The binder, a 67-residue miniprotein, covers a broad surface of a bacterial DUF5615 domain-containing protein, where helices and strands present a mix of nonpolar and charged side chains.

Target sequence: MGKCMRFLADMGISQHTISWLRRQGFDAVHLREERLQRSPDNEVLAKAARENRILLTMDLDFGYLVAISEQIIPAVIIFRLSDERSEIVNSRLSEVLVKCAGDIQSGVIISVSDRTIRIRRLPI

Starting binder: RRRRRRRRSLREERIRRILEEFFNGDDGESPDPNDYYIDLDSFSGKSMSSEELRKKLRKAFKKNDDQ

Modelled complex:
């Protein structure tokens, strides 16, 4: 269980969320830690695909980018929350990991809003 | 000729429409069988402890193995 999910967070996601994931036993990295804070979105997506990482973001453009690309990625999780504090993000992410466990590594786009988790299977 | 990028391809237009509906559509109204959603009503906003999360994930992955 502890090593089955790997994460990459873009600049929109707090480093506190990455620290929290690591405390849960996951392999999680942040773009800032990799010195990739200025990388174009397509290079961020390629890194997630190459390293088999679930991409955490607040940017809808990653949804369109992954759907258009032929990259194989476990998931793109896009947070669309009215409250973006890391405590709230972490709480929502925990719900996604538990409730979507069967789908989260099979190539999905996950949109997380205040009241709903929506899942779209890839390819489109 | 092949560098005429002033318009989106038909594939890209289809994907854009599907994702606009996915991101902006009403819950339970999508006709696409590849979409599903889970309600989060009654959520308290408190994050789960590390121990609670590990326990629930262990249970969730064990259930998948039994199928």
């Amino acid at each position: 269980m502890g090593k089955c999910m790997r994460f990459l967070a873009d600049m929109g996601i707090s480093q506190h969320t990455i620290s929290w994931l690591r405390r849960q036993g996951f392999d999680a990295v942040h773009l800032r830690e990799e010195r990739l804070q200025r990388s174009p979105d397509n290079e961020v997506l390629a890194k997630a695909a190459r390293e088999n990482r679930i991409l955490l973001t607040m940017d809808l453009d990653f949804g369109y980018l992954v759907a258009i690309s032929e990259q194989i990625i476990p998931a793109v999780i896009i947070f669309r929350l009215s409250d973006e504090r890391s405590e709230i993000v972490n709480s929502r992410l925990s719900e996604v990991l538990v409730k979507c466990a069967g789908d989260i590594q099979s190539g999905v786009i996950i949109s997380v809003s205040d009241r709903t988790i929506r899942i779209r299977r890839l390819p489109i | 000729r092949r560098r005429r990028r002033r318009r989106r391809s038909l594939r890209e237009e289809r994907i854009r429409r599907i994702l606009e509906e996915f991101f902006n559509g009403d819950d339970g109204e999508s006709p696409d069988p590849n979409d599903y959603y889970i309600d989060l009503d009654s959520f308290s906003g408190k994050s789960m402890s590390s121990e609670e999360l590990r326990k629930k994930l262990r249970k969730a992955f064990k259930k998948n193995d039994d199928q």

All structures and binding changes here are computed predictions, not measurements. Each mutant is compared with the parent, the best design up to that point. Replacements are always in the binder, and the residues they touch belong to the target.

Q: Identify the predicted impact of arginine 14 to glutamate, isoleucine 18 to leucine and leucine 19 to histidine. All lie in the first helix by target Ile124, which Arg14 grazes and the others pack against. Leu19 also meets Tyr64.

A: Predicted binding decreases, and no reliable pose emerges. Polar histidine may suit this nonpolar patch poorly, though any of the replacements could contribute.

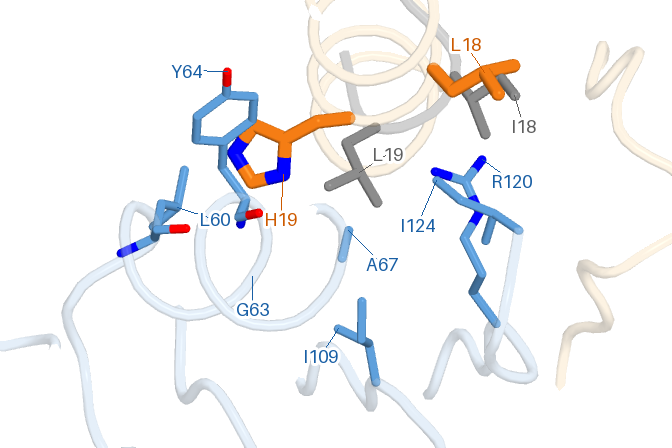
Leucine 19 to histidine and isoleucine 18 to leucine near target Tyr64 and Ile124, with old side chains gray, new ones orange and target residues blue. Only one of the repeated predictions is pictured each time, with dashes for its possible hydrogen bonds; only those that persist from model to model count as bonds in the text.

Q: Consider arginine 11 to tyrosine, aspartate 41 to glutamate and lysine 46 to phenylalanine. Arg11 hydrogen-bonds to the backbone of target Ala67 and Ile68. In a loop, Asp41 brushes Arg115 and the Lys46 backbone bonds to Ser91. Is predicted binding raised, lowered or preserved?

A: Lowered. Glu41 gains a backbone bond to Arg92, but Phe46 has no lasting contact and Tyr11 only skims Ala67. Losing arginine's hydrogen-bond donors is one plausible cost.

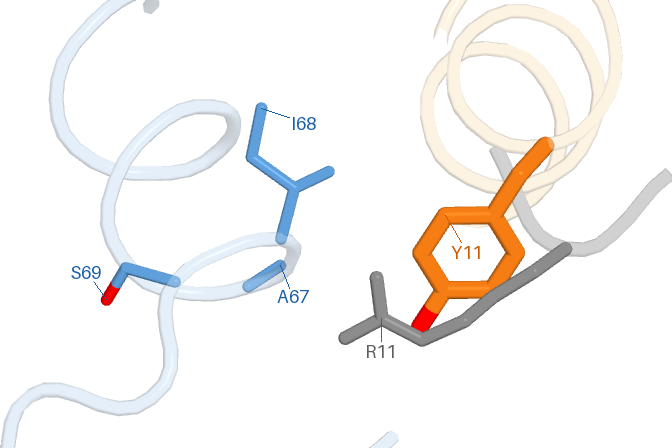
Arginine 11 to tyrosine beside target Ala67 and Ile68.

Q: Can I order isoleucine 15 to tryptophan, arginine 16 to tryptophan and phenylalanine 22 to tyrosine without expecting to lose binding? Along the first helix, Ile15 touches target Ala67, Ile68 and Ile124, Arg16 touches Tyr64, and Phe22 lies against Ser111 and Arg118 through Arg120.

A: No, predicted binding drops sharply, with no dependable pose. Enlarging all three side chains may overcrowd this face.

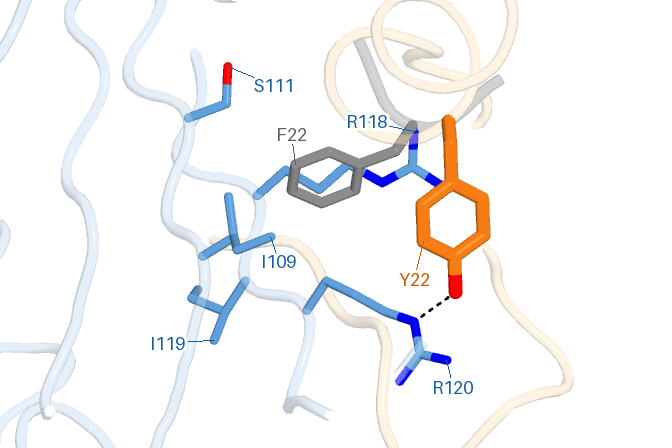
Phenylalanine 22 to tyrosine among target Ile109, Ser111 and Arg118 through Arg120.

Q: Categorise the predicted effect on affinity of arginine 14 to alanine, isoleucine 18 to leucine and phenylalanine 22 to glutamine. The first two adjoin target Ile124, and Phe22 rests on the strand carrying Ile119.

A: Affinity-reducing in the prediction, and the pose is uncertain. Glutamine probably replaces the nonpolar ring poorly, although Leu18 has now appeared in two weaker mutants.

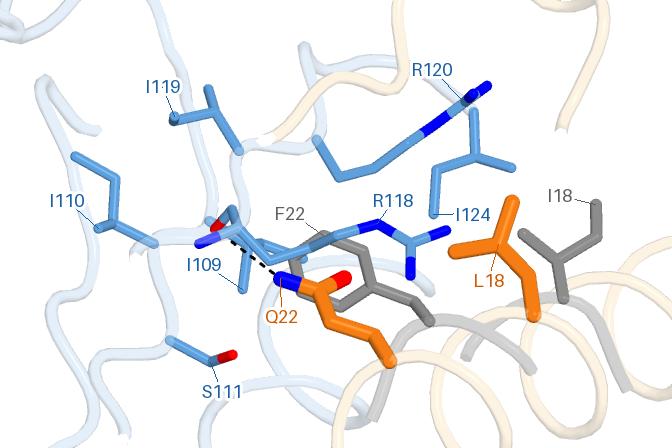
Phenylalanine 22 to glutamine and isoleucine 18 to leucine near target Ile109, Ile119 and Ile124.

Q: What is the predicted impact of glycine 25 to alanine, tyrosine 37 to aspartate and phenylalanine 43 to tyrosine? Gly25 bonds through its backbone to target Arg118, Tyr37 on the binder's strand packs against Thr116 and Arg118, and Phe43 grazes Glu95.

A: Predicted binding increases, and this mutant becomes the parent. Ala25 keeps the backbone bond, Asp37 adds a salt bridge to Arg118, and Tyr43 settles against Ile88 and Ser91. Charge pairing and added packing may both help.

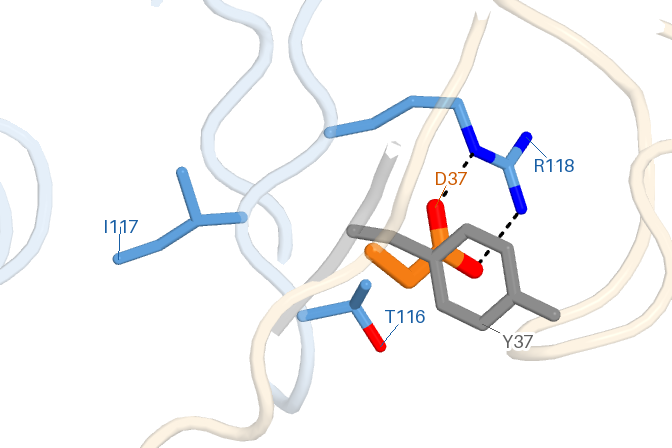
Tyrosine 37 to aspartate beside target Thr116 and Arg118.

Q: Consider asparagine 34 to glutamate and tyrosine 36 to isoleucine. Asn34 touches target Arg120, while Tyr36 hydrogen-bonds to Asp103 and both packs and pairs backbones with Ile119. Does predicted binding rise, fall or hold?

A: It rises, and both replacements carry forward. Glu34 still touches Arg120, and Ile36 keeps only the backbone pairing. The contacts do not explain the gain, though isoleucine's preference for strands or an acid near arginine could help.

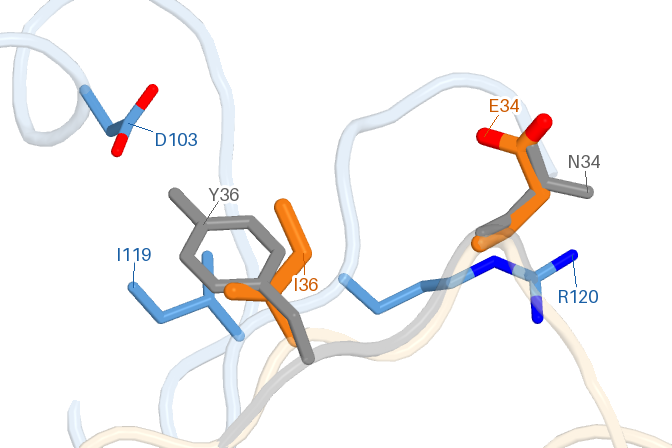
Tyrosine 36 to isoleucine and asparagine 34 to glutamate near target Asp103, Ile119 and Arg120.

Q: Can I order isoleucine 18 to tyrosine, aspartate 37 to histidine, aspartate 41 to glutamate and asparagine 64 to serine and expect to keep binding? Ile18 touches target Ile124, Asp37 and Asp41 form salt bridges with Arg118 and Lys99 respectively, and Asn64 brushes Ala101 and Gly102.

A: No, binding is predicted to drop. Tyr18 hydrogen-bonds to Arg120 and His37 to Arg118, but both salt bridges disappear, which probably outweighs those additions.

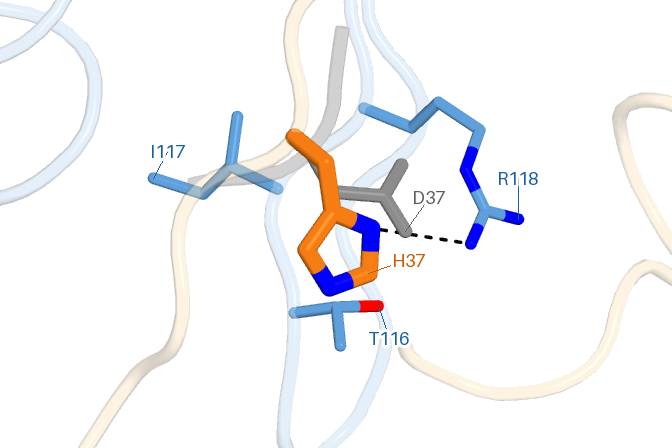
Aspartate 37 to histidine beside target Thr116 and Arg118.

Q: How would you categorise phenylalanine 22 to methionine, aspartate 32 to histidine and serine 50 to lysine? Phe22 sits among target Ile109, Ser111 and Arg118 through Arg120, Asp32 pairs with the charge of Arg120, and Ser50 skims Gln24.

A: Strongly affinity-reducing, as modelled. Met22 misses Ser111, Lys50 finds no stable partner, and His32 loses the salt bridge, although binder Glu34 forms one instead. Flexible methionine may fill the ring's site less well.

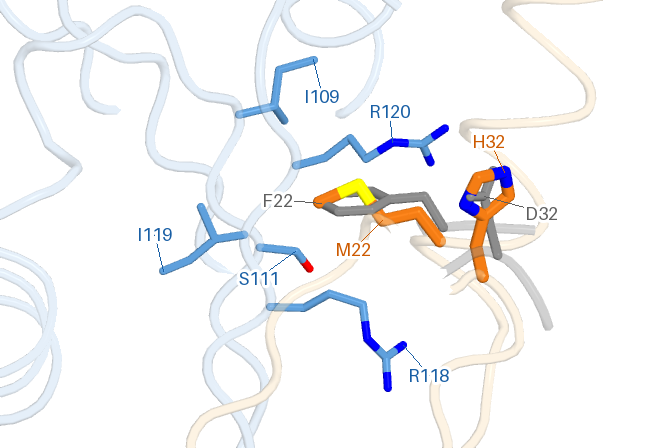
Phenylalanine 22 to methionine and aspartate 32 to histidine near target Ser111 and Arg120.

Q: Identify the expected impact of arginine 14 to isoleucine, alanine 25 to phenylalanine and leucine 57 to phenylalanine. Arg14 grazes target Ile124, the Ala25 backbone bonds to Arg118, and Leu57 in the second helix contacts Phe26, Leu97 and Val98.

A: Predicted binding falls steeply, leaving no trustworthy pose. Either new ring might be too bulky for its site.

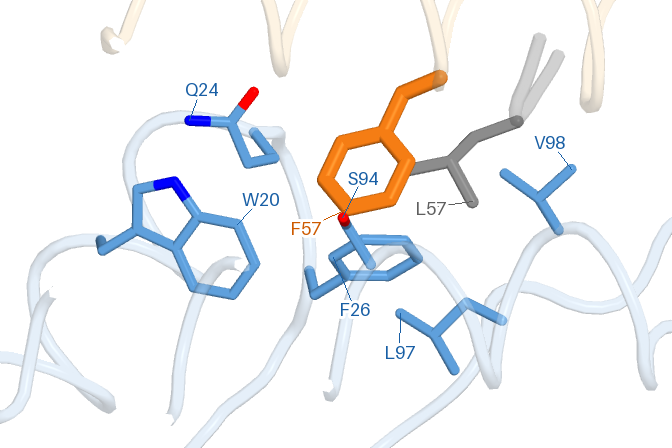
Leucine 57 to phenylalanine near target Phe26, Leu97 and Val98.

Q: Consider glutamate 12 to alanine, leucine 19 to phenylalanine and aspartate 37 to asparagine. Glu12 touches target Ile68, Leu19 meets Tyr64 and Ile124, and Asp37 bridges to Arg118. Which way does predicted binding go?

A: Down. Phe19 additionally reaches Gly63, Ala67 and Ile109, but Ala12 nearly loses contact and Asn37 trades the salt bridge for a hydrogen bond. Asparagine resembles aspartate in shape, so the missing charge is a suspect.

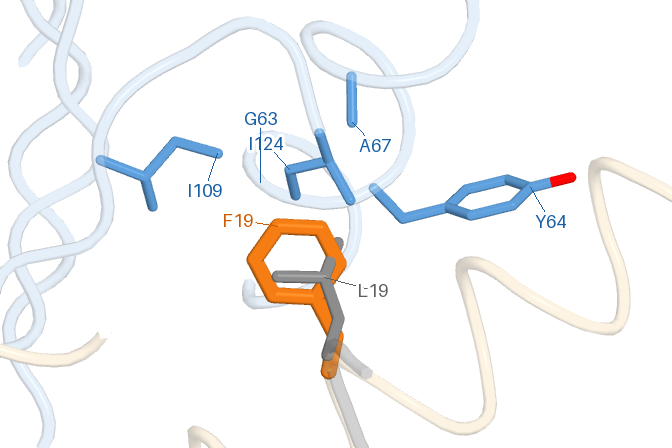
Leucine 19 to phenylalanine among target Gly63, Tyr64, Ala67, Ile109 and Ile124.

Q: Can I order phenylalanine 23 to leucine, leucine 40 to valine and arginine 54 to phenylalanine without a predicted loss? Phe23 contacts target Leu60, Tyr64, Ile78, Arg80 and Ser111. Leu40 sits between Arg92, Glu95 and Arg115 through Ile117, and Arg54 touches Gln24.

A: No, binding is expected to weaken. Leu23 packs only against Leu60, Val40 loses Glu95, and Phe54 hardly reaches Gln24. The smaller side chains at 23 and 40 probably underfill their sites.

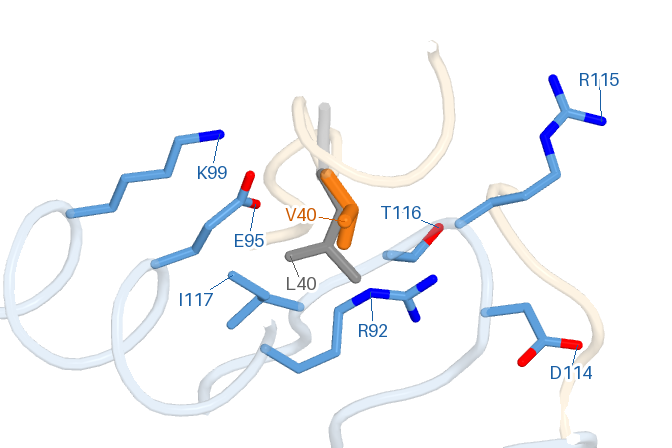
Leucine 40 to valine near target Arg92, Glu95 and Ile117.

Q: Categorise alanine 25 to glutamate, aspartate 37 to leucine and alanine 60 to leucine. Target Arg118 engages both the Ala25 backbone and the Asp37 carboxylate, while Ala60 brushes Ala101.

A: Predicted to be affinity-reducing. Leu60 packs against Val98 and Ala101, but Glu25 loses the backbone bond and Leu37 cannot form a salt bridge. A looser hold on Arg118 is the likely cost.

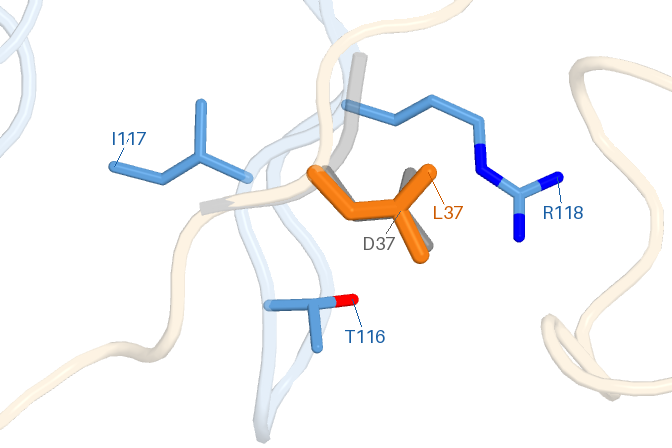
Aspartate 37 to leucine beside target Thr116 and Arg118.

Q: Identify the predicted impact of arginine 7 to proline and aspartate 26 to proline. Arg7 has no regular target partner, and the loop residue Asp26 bonds through its backbone to target Arg118.

A: Predicted binding is essentially unaffected, so the parent stays. Pro7 remains off the interface and Pro26 keeps the bond, presumably through the carbonyl that proline retains.

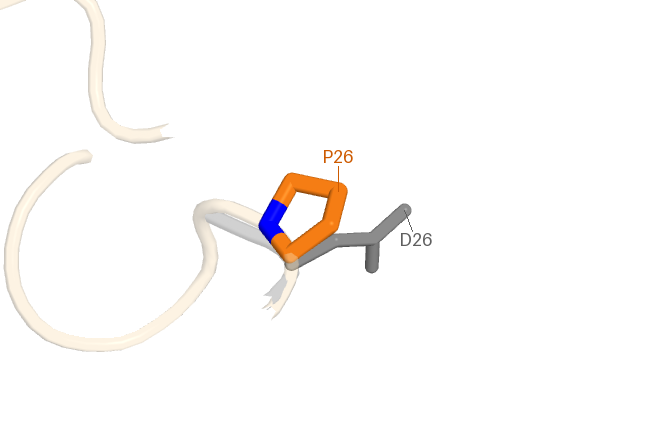
Aspartate 26 to proline, with no target residue near enough to draw.

Q: Consider arginine 5 to methionine, serine 42 to proline and leucine 53 to phenylalanine. Arg5 is off the interface, Ser42 grazes target Arg92, and Leu53 in the second helix touches Trp20 and Ser94. Is predicted binding raised, lowered or preserved?

A: Raised, making this mutant the parent. Phe53 extends the packing to Gln24, Phe26, Leu97 and Val98. Met5 and Pro42 add no contacts, so fuller occupation of this largely nonpolar groove is the likeliest reason.

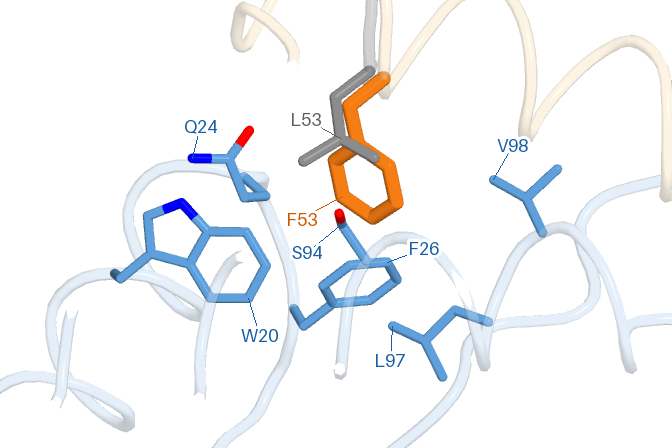
Leucine 53 to phenylalanine among target Trp20, Phe26, Leu97 and Val98.

Q: Can I order leucine 19 to glutamate, glutamate 20 to glutamine and glycine 28 to glutamate and expect binding to hold? Leu19 packs against target Tyr64 and Ile124, Glu20 has no consistent partner, and Gly28 skims Arg118.

A: No, a large drop is predicted, and the pose becomes unreliable. Burying a charge at position 19 is probably costly.

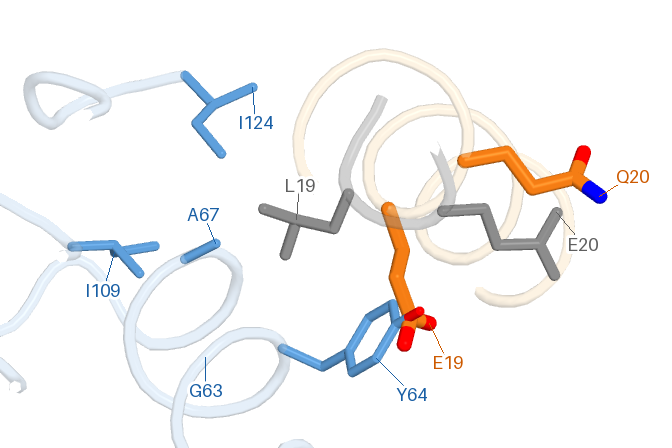
Leucine 19 to glutamate and glutamate 20 to glutamine, overlaid on the parent's pose near target Tyr64 and Ile124.

Q: Categorise arginine 14 to lysine and aspartate 27 to threonine. Arg14 lightly touches target Ile124, and Asp27 hydrogen-bonds to Thr116.

A: Roughly affinity-neutral in the prediction, and the parent is kept. Neither new residue holds a contact, and binder Ala25 and Asp26 lose their backbone bonds to Arg118, suggesting these links are dispensable here.

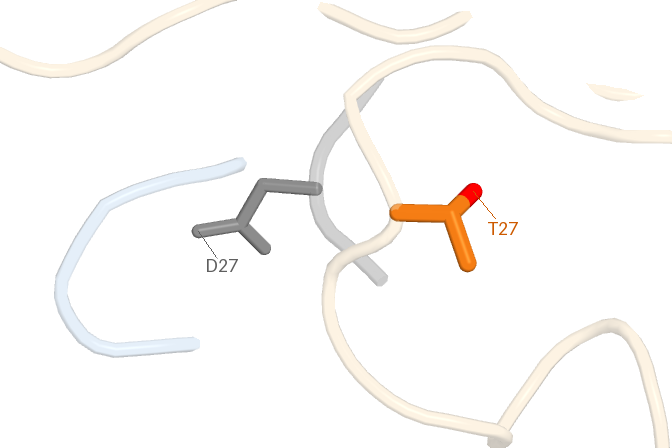
Aspartate 27 to threonine, with the parent overlaid on the mutant's pose and no target residue near enough to draw.

Q: What is the expected impact of leucine 40 to tyrosine and tyrosine 43 to arginine? Leu40 nestles between target Arg92, Glu95 and Arg115 through Ile117, and Tyr43 rests on Ile88.

A: Predicted binding decreases. Tyr40 loses Thr116 and Ile117, and Arg43 has no lasting contact. Leucine's shape seems to fit better than either the smaller valine or this larger ring.

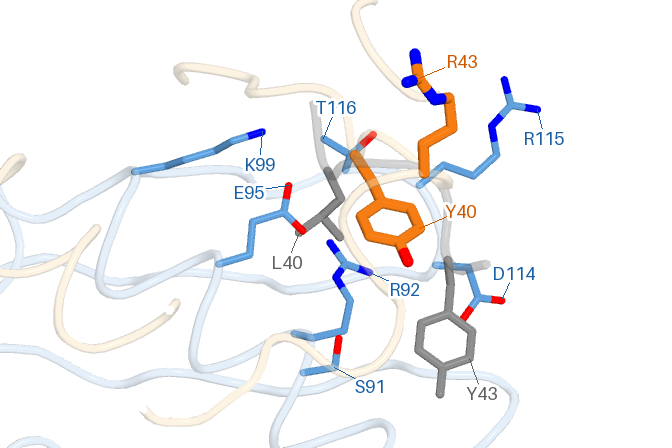
Leucine 40 to tyrosine and tyrosine 43 to arginine near target Ser91, Arg92 and Glu95.

Q: Consider glutamate 29 to arginine, aspartate 39 to tryptophan, leucine 40 to glutamine and leucine 57 to isoleucine. Glu29 brushes target Arg118, the Asp39 backbone bonds to Lys99, Leu40 lies between Glu95 and Ile117, and Leu57 contacts Met5, Phe26, Leu97 and Val98. How does predicted binding respond?

A: It falls. Trp39 loses the Lys99 bond. Gln40 gains one but gives up Glu95, Thr116 and Ile117, and Ile57 disengages. Lost packing at both leucine sites is a plausible cause.

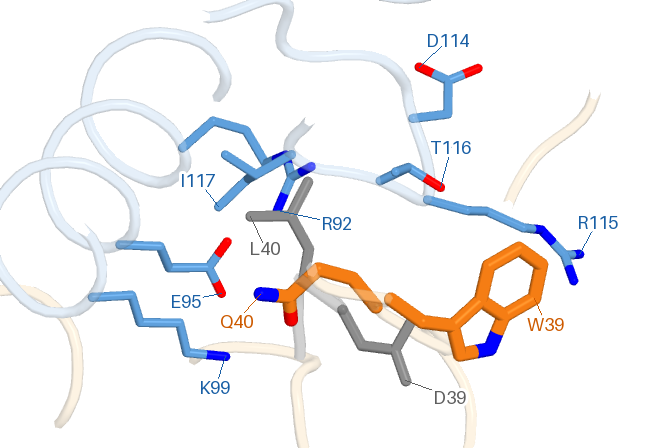
Leucine 40 to glutamine and aspartate 39 to tryptophan near target Arg92, Lys99 and Arg115.

Q: Can I order arginine 16 to tyrosine, serine 47 to valine, arginine 54 to glutamine and lysine 56 to arginine without a predicted loss? Arg16 touches target Tyr64, Ser47 grazes Glu87 and Ser91, Arg54 hydrogen-bonds to Arg23 and Gln24, and Lys56 touches Val98.

A: Yes, binding is predicted to improve, and all four are kept. Tyr16 adds Ile68, and Val47 packs against Trp20, Glu87, Asn90 and Ser91. Gln54 bonds to the Gln24 backbone, and Arg56 stays on Val98. The extra packing probably helps, though no replacement is isolated.

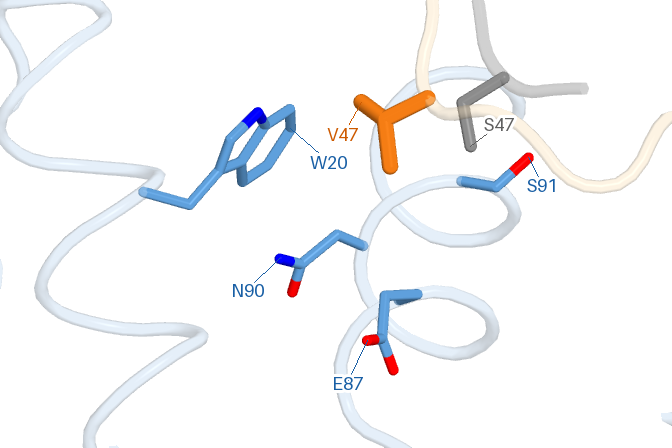
Serine 47 to valine among target Trp20, Glu87, Asn90 and Ser91.

This last mutant is the best overall, with a confidently modelled interface and predicted binding far above the starting binder's.

Final binder: RRRRMRRRSLREERIYRILEEFFNADDGESPDPEDIDIDLDPYSGKVMSSEEFQKRLRKAFKKNDDQ

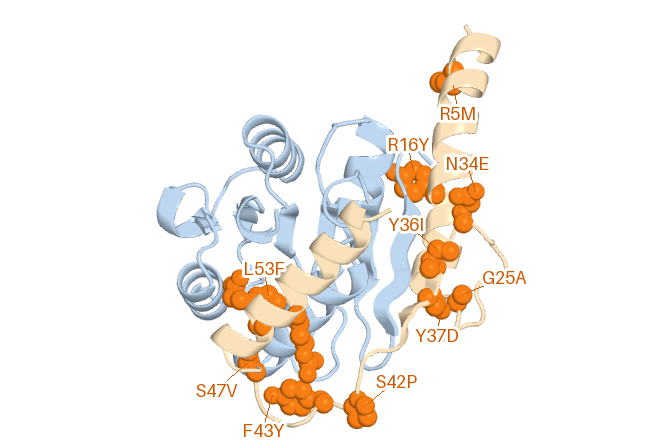
The final complex, with the target pale blue, the binder pale orange and side chains that differ from the start as orange spheres.

The predictions favor a binder that grips three regions, although each preference is inferred from replacements made together. On the first helix, they favor Leu19 against target Tyr64 and Ile124, with phenylalanines at 22 and 23 over the strands around Ser111. Along the target's strand edge, they favor backbone pairing from binder positions 36, 38 and 40, a leucine at 40, and acids at 32, 37 and 41 facing target Arg120, Arg118 and Lys99. Against the helices carrying target Trp20, Ser91 and Val98, they favor binder Tyr43, Val47, Phe53 and Leu57. They disfavor polar residues at 19, substitutes for Phe22, Phe23, Leu40 or Leu57, loss of the negative charge at 37, and enlarging several first-helix side chains at once.